# A nanobody against an IS110-like transposase domain

The surface covered by this nanobody (VHH) had two main parts: an exposed β-strand, offering backbone hydrogen bonds, and a neighboring helix and loop, where hydrophobic side chains lay among lysines. It belonged to a transposase IS110-like N-terminal domain-containing protein from ecological metagenomes. All structures and binding outcomes described here were computed, not measured.

Target sequence: MYYIGIDVSKKDLSVFDGKKDLKFINKEGLKSFKKYLKKKVNFSDLVITFEPTGVYSLYLKEFCAKNSIKAYIVNPKKSHNFTRALGKRSKTDKIDARILYQFHKLIDLKVSSSR

Starting nanobody: QVQLVESGGGLVQAGGSLTLSCVASGRTSSINLMGWFRQAPGKEREFVAAINLSGGSTNYADSVKGRFTISRDDAKNTVYLQMNSLKPEETAVYYCAAFTERRHGFLYLIEVYWGQGTQVTVSS

Here is the predicted structure of the unmutated complex.
């Protein structure tokens, strides 16, 4: 399985593919992103993880659905002091995409057990 | 709708051991996965260990393999992290996390619940 973490903002998709940090323009850059992905992997082996960011993440969500790409949409639920426990997100989107990429260790565990 | 309460943190000397506990309450039947993350001051939060609650499969960060063990007690909705041979660089706030999953075709909707964290301090 090939895992990608994406931090979605209004302007950009900040992508971590396990080795490189990449940026694509949100919405308009999805064609370029698709070309990049097709050079790397069959979409049946691809898993993309991102947080919902309201309307700005809908373009990526639709992209994954239309291209039959597995998307793990991770919604952090608040428990007491959740915001304090995680700290504030870095302004650099690269850090957030790398955290979402690291989520794959949990995804791998679920895939191997859930058959 | 899920609450997580960690316990077992504290001060320990290097080479020592601690056991962390995380009790889940609320809508626990929807939880598929539980795990532990940690965050040292000024550092990124990092994965430590996870356990799949359906089959018991486990995964560990490379830095803790062979020293840490994650386990569960399904009757108590509790997961444990046994930490042996602790090193000073493992000083951090340790957070329990629980994950639920719903599927819509190729979309996997993941809800992550976090505890408040428990401080582990390893002195040399």
């Amino acid at each position: 399985m090939y895992y990608i973490g994406i931090d979605v903002s209004k302007k950009d998709l900040s992508v971590f593919d396990g080795k490189k940090d990449l940026k694509f323009i949100n919405k308009e850059g999805l064609k370029s992103f698709k070309k990049y992905l097709k050079k790397k992997v069959n979409f049946s082996d691809l898993v993309i993880t991102f947080e919902p960011t309201g309307v700005y993440s809908l373009y990526l969500k639709e992209f994954c659905a239309k291209n039959s790409i597995k998307a793990y949409i991770v919604n952090p639920k608040k428990s007491h002091n959740f915001t304090r426990a995680l700290g504030k997100r870095s302004k650099t989107d690269k850090i957030d995409a790398r955290i979402l990429y690291q989520f794959h260790k949990l995804i791998d565990l679920k895939v191997s057990s859930s058959r | 709708q899920v609450q997580l309460v960690e316990s077992g943190g504290g001060l320990v000397q290097a080479g020592g051991s601690l056991t962390l506990s995380c009790v889940a309450s609320g809508r626990t039947s929807s939880i598929n996965l539980m795990g532990w993350f940690r965050q040292a001051p000024g550092k990124e939060r990092e994965f430590v260990a996870a356990i799949n609650l359906s089959g018991g499969s486990t995964n560990y960060a490379d830095s803790v393999k062979g020293r840490f063990t994650i386990s569960r007690d399904d009757a108590k909705n509790t997961v444990y992290l046994q930490m042996n041979s602790l090193k000073p660089e493992e000083t951090a706030v340790y957070y329990c996390a629980a994950f639920t999953e719903r599927r819509h075709g190729f979309l996997y909707l993941i809800e992550v619940y976090w505890g408040q964290g428990t401080q582990v301090t390893v002195s040399s």

Numbering runs sequentially along each chain, without an antibody scheme. Initially, CDR3 paired with the target strand from A71 to N75, while the other CDRs and the framework covered target K105, L106, L109 and K110. All mutations were in the binder, and each mutant was compared with the parent sequence, the best design up to that point.

## N59A/Y108W

N59A/Y108W scored far below the parent sequence and yielded no reliable pose. Binder N59 had hydrogen-bonded to the backbone of target K105, which alanine's side chain cannot do. Binder Y108 had rested against target K70 and Y72, where tryptophan may have been too bulky.

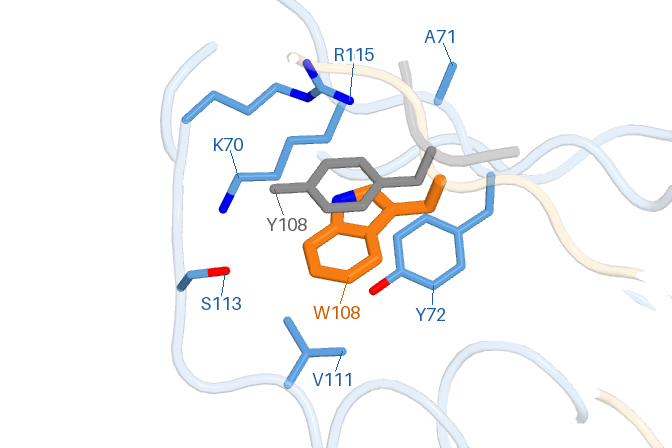
Y108W near target K70, A71 and Y72, with the old side chain gray, the new one orange and target residues blue. Throughout, dashed lines are the polar contacts of just the one model drawn; the text goes by what most predictions agree on, which may be fewer bonds.

## F106L/I110V

Predicted affinity was higher with F106L/I110V, which became the parent sequence. Both CDR3 side chains shrank: binder L106 gave up target I69, and V110 gave up target F103. Their backbone hydrogen bonds survived, and binder L107 reached target I73. Smaller side chains may have let the paired strands settle together.

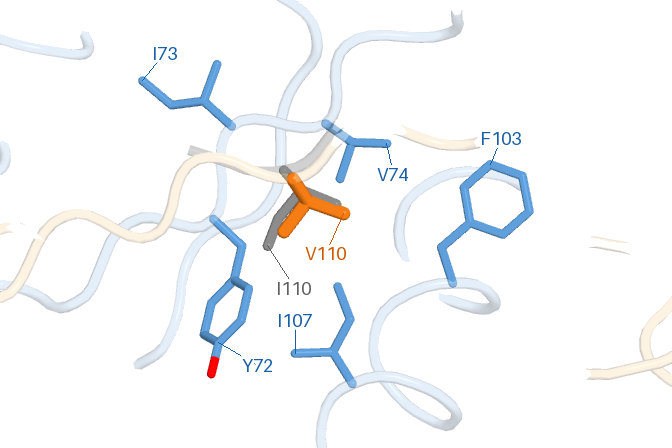
I110V beside target Y72, V74 and F103.

## L33V/V110Y

The modelled interaction got weaker with L33V/V110Y. Shortening binder residue 33 in CDR1 cost its contact with target L109. Tyrosine reached target K110, but nearby CDR3 contacts with target K70, I73 and N75 disappeared, suggesting that the ring displaced the loop.

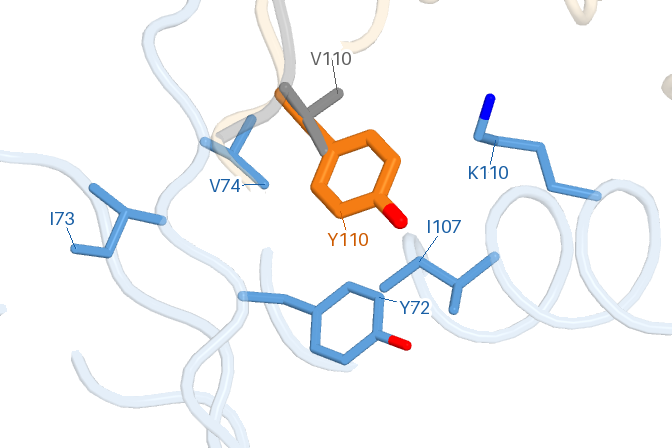
V110Y among target Y72, V74 and K110.

## N52R/V112L

Computed binding went up for N52R/V112L, and both mutations were kept. In CDR2, arginine lay against target L109 and K110, which asparagine had only grazed. In CDR3, leucine retained valine's backbone bonds to target N75 and K77 and extended to V74, P76 and F103. Fuller coverage of these patches plausibly outweighed a new, unfavorable approach between binder E44 and target D96.

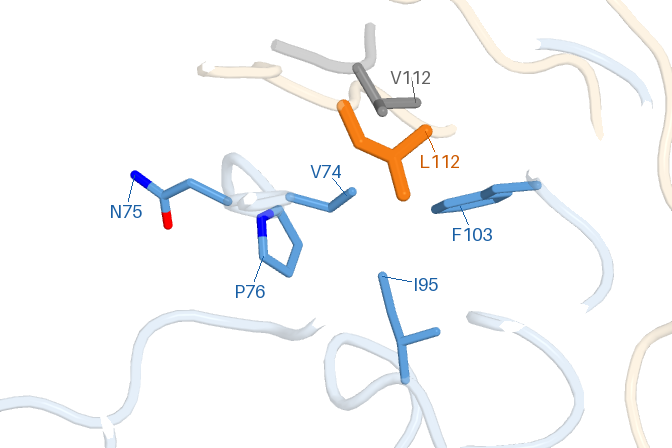
V112L beside target V74, P76 and F103.

## A50F/R52I

A50F/R52I scored below the parent sequence. Binder residue 50 still met target L106, and residue 52 still met target L109 and K110. However, binder F47 lost target L106 and binder L33 lost target L109, so the added phenyl ring may have crowded its neighbors.

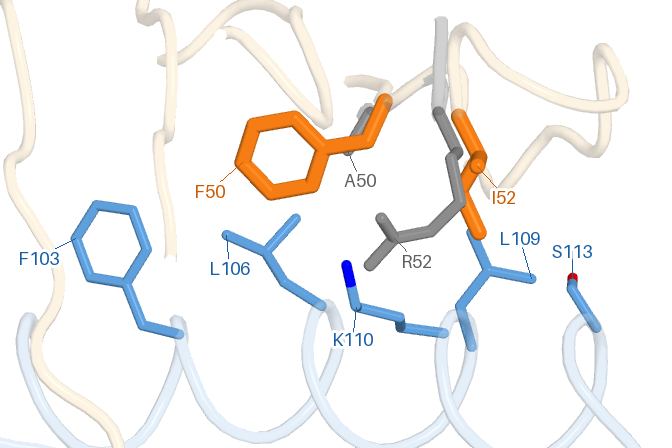
A50F/R52I near target L106, L109 and K110.

## L106T/Y108E

With L106T/Y108E, predicted affinity was much lower. The backbone pairing persisted, but threonine lost leucine's contact with target S68, and glutamate lost tyrosine's with target K70. Binder E108 formed a salt bridge with target K110, which perhaps could not repay the cost of drawing a charge out of water beside target Y72.

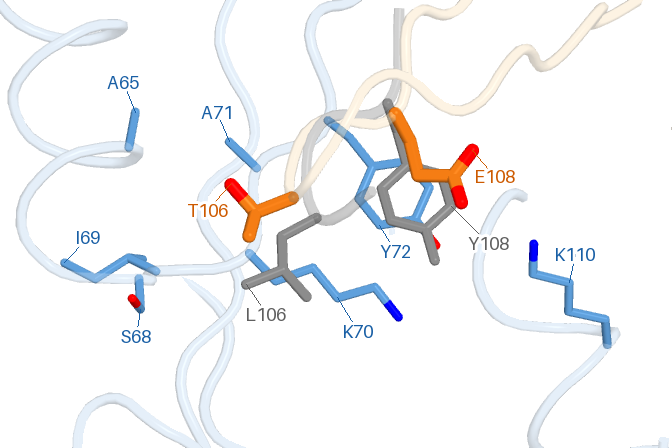
L106T/Y108E near target S68, K70, Y72 and K110.

## F99V/L107Y

Computed binding went down sharply for F99V/L107Y, leaving no dependable model of the complex. In CDR3, F99 had covered target F103 and L106, and L107 had touched target I73. Valine probably left hydrophobic surface uncovered, although the larger tyrosine could also have interfered.

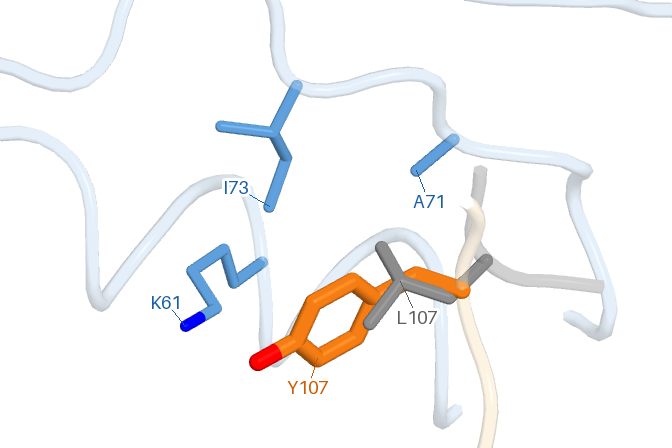
L107Y near target K61, A71 and I73.

## R103L/L112M

R103L/L112M fell far below the parent sequence, and its placement was uncertain. Binder R103, in CDR3, had made no lasting target contact, whereas L112 had nestled against target V74, P76 and F103. Flexible methionine may have fitted less well than branched leucine, but an effect of R103L on the loop could not be excluded.

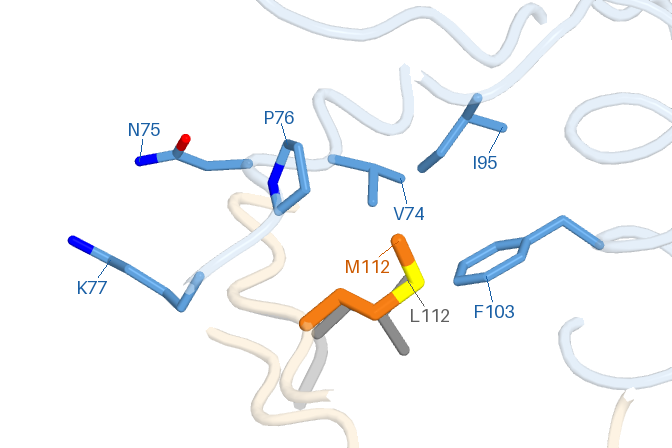
L112M beside target V74, P76 and F103.

## I51L/L112K

The modelled interaction became much weaker with I51L/L112K, and no convincing pose emerged. Binder I51, in CDR2, had only brushed target L109. Lysine was the likelier cause, since it introduced a charge where leucine had covered a hydrophobic patch.

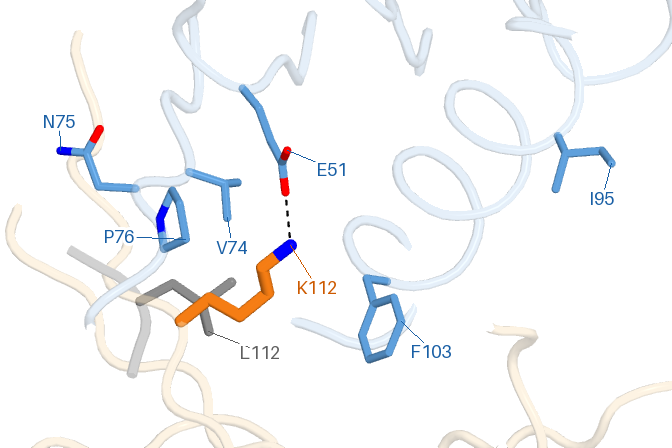
L112K near target V74, P76 and F103.

## E101D/Y113M

Predicted affinity was lower for E101D/Y113M. Aspartate, one methylene shorter than glutamate, lost the CDR3 salt bridge to target K110. Methionine still touched target K77 but lacked tyrosine's flat ring, a good partner for a lysine side chain. Either change could have contributed.

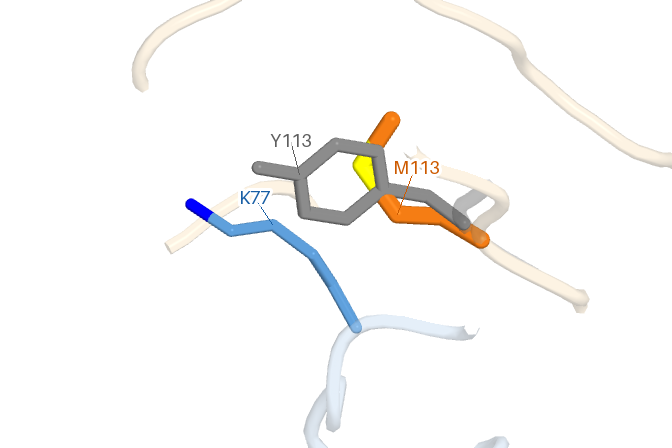
Y113M beside target K77.

## S57N/Y113H

Computed binding went down with S57N/Y113H. Binder residue 57, in CDR2, remained at the margin of target L109, now also skimming S112, and histidine kept tyrosine's contact with target K77. These nearly unchanged contacts did not explain the decline.

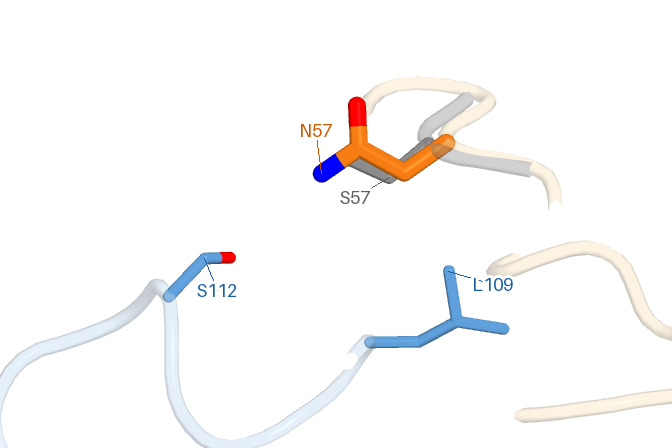
S57N near target L109 and S112.

## L107T/Y108L

L107T/Y108L scored far above the parent sequence and replaced it. Threonine preserved the contact with target I73. Leucine released target K70 but kept Y72 and the backbone bonds to A71 and I73. Elsewhere, binder L33 reached target I107, while binder R52 hydrogen-bonded to that residue's backbone and touched target V111. A slimmer CDR3 may have allowed closer seating, though neither mutation was tested alone.

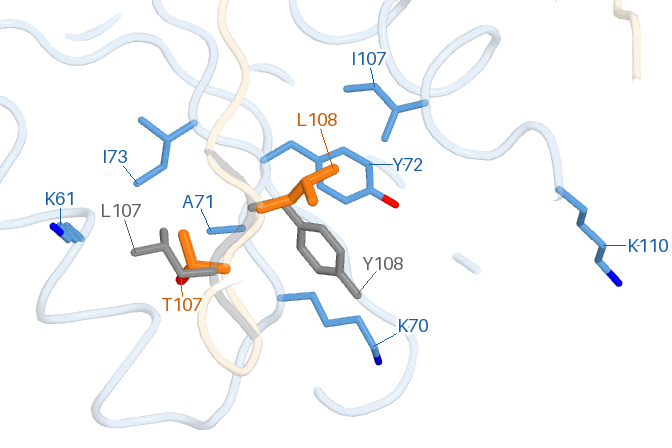
L107T/Y108L near target K70, Y72 and I73.

## F99M/L108Y

Predicted affinity was far lower with F99M/L108Y. Methionine held only target L106, where phenylalanine had also spanned F103 and I107. The restored tyrosine regained target K70, but binder R52 lost its bond to target I107 and binder W114 left target F103. Both a thinner hydrophobic core and renewed bulk beside the strand were plausible causes.

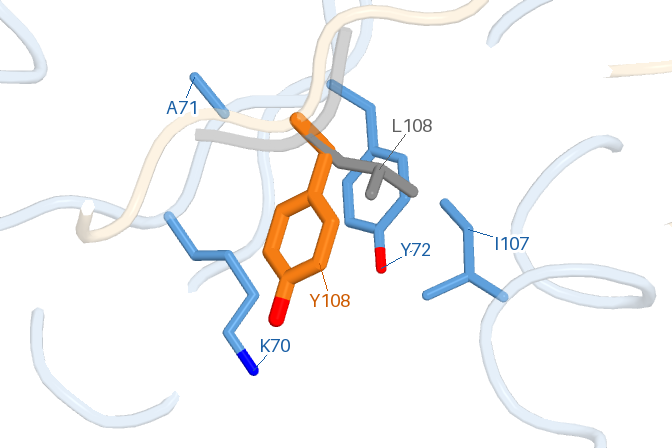
L108Y near target K70, Y72 and I107.

## R52Y/E111T

R52Y/E111T made the modelled interaction much weaker. Tyrosine still lay against target L109 and K110 but lacked arginine's hydrogen bonds to the backbone of target I107 and L109. In CDR3, threonine kept contact with target K77 without glutamate's complementary charge. A regained salt bridge between binder E101 and target K110 apparently did not compensate.

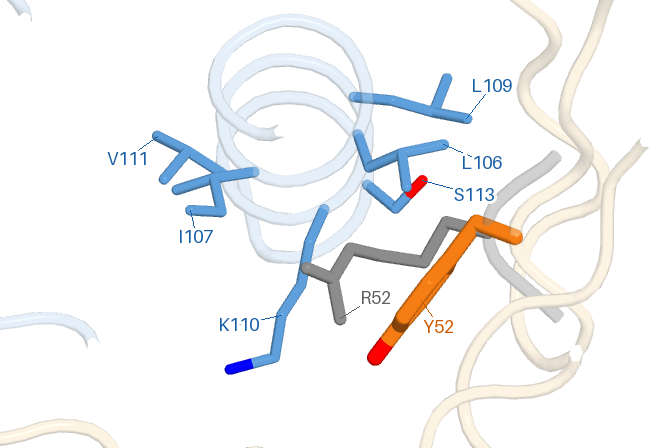
R52Y near target I107, L109 and K110.

## I51W/T58L

Computed binding was essentially unchanged by I51W/T58L, so the parent sequence stayed. Both CDR2 positions hardly met target L109 before or after, and binder F47 lost target Q102. The added hydrophobic bulk presumably had no target surface to cover.

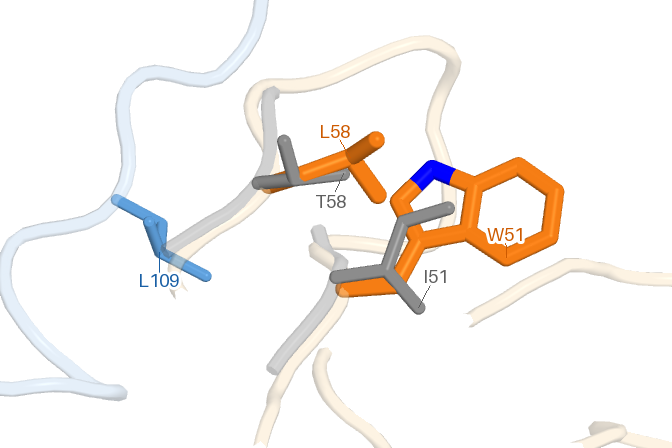
I51W/T58L near target L109.

## G55S/L106Y

G55S/L106Y scored about level with the parent sequence and was not adopted. Binder S55, in CDR2, gained a hydrogen bond to the backbone of target K110 as binder S57 lost one, suggesting an exchange with little net benefit despite other new bonds nearby. Tyrosine reproduced leucine's contacts with target S68, K70 and A71.

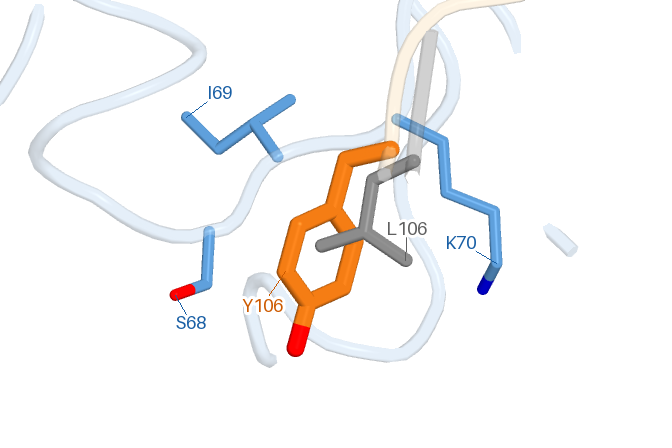
L106Y beside target S68, I69 and K70.

## F99Q/L112R

For F99Q/L112R, predicted affinity was much lower, and no pose could be trusted. Binder F99 and L112 had both leaned on target F103 and its nonpolar neighbors. Polar glutamine and charged arginine were probably poor substitutes on that surface.

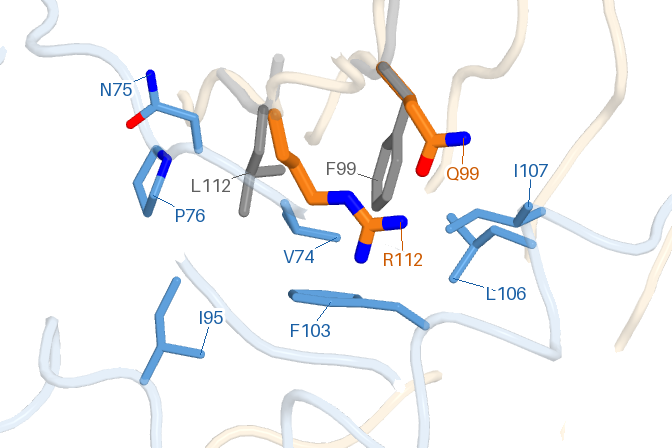
F99Q/L112R overlaid on the parent's pose, near target V74, P76, F103 and L106.

## R52L/T58V

Computed binding went down steeply with R52L/T58V. Leucine retained only target K110, losing arginine's hydrogen bonds to the target backbone, and binder S57 also detached. Because residue 58 stayed peripheral and had tolerated leucine earlier, the loss of arginine was the more probable cause.

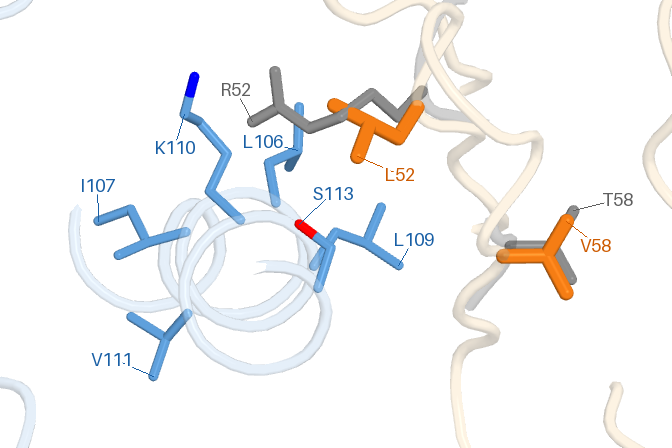
R52L/T58V near target I107, L109 and K110.

## I51L/Y113I

I51L/Y113I came in below the parent sequence. Binder residue 51 stayed marginal, while isoleucine only skimmed target K77 and S79, and binder L33 lost target I107. As with methionine and histidine, losing tyrosine's broad ring against the lysine may have mattered.

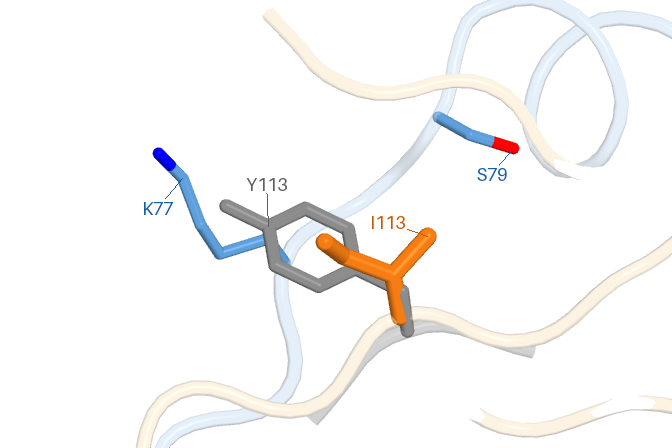
Y113I near target K77 and S79.

## The resulting design

The best design was the one reached with L107T/Y108L. It carried N52R/F106L/L107T/Y108L/I110V/V112L and scored far above the starting nanobody, with a confidently predicted interface.

Final nanobody: QVQLVESGGGLVQAGGSLTLSCVASGRTSSINLMGWFRQAPGKEREFVAAIRLSGGSTNYADSVKGRFTISRDDAKNTVYLQMNSLKPEETAVYYCAAFTERRHGLTLLVELYWGQGTQVTVSS

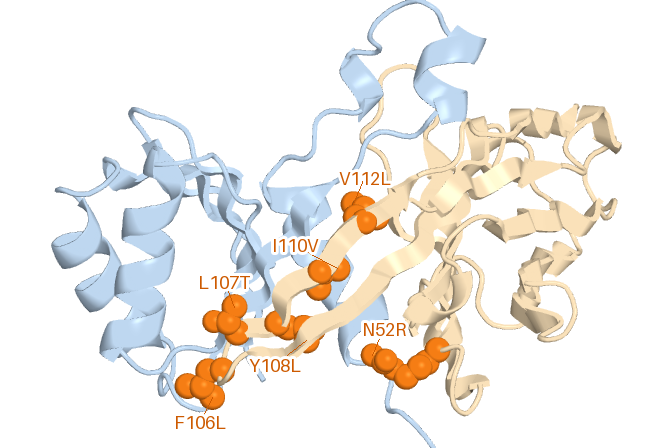
The final complex, with the target pale blue, the binder pale orange and side chains differing from the start as orange spheres.

## What this target wants from a binder

The predictions favored a CDR3 whose backbone, at binder positions 106, 108, 110 and 112, paired with target A71, I73, N75 and K77. Modest side chains suited this stretch, notably binder T107, L108 and V110, while position 106 accepted leucine or tyrosine.

They also favored hydrophobic cover for the adjoining surface: binder F99 over target F103, L106 and I107, and binder L112 against target V74, P76 and F103, supported by binder L33, F37, F47 and a small A50. At the rim, the preferred binder residues were R52 and N59, hydrogen-bonding to the target backbone, and Y113 beside target K77.

The substitutions to avoid, judging from paired mutations, were large rings at binder positions 50, 107, 108 and 110, charges at 108 or 112, and the tested replacements of F99, R52, L112 and Y113. Extra bulk at peripheral positions 51 and 58 brought no predicted benefit.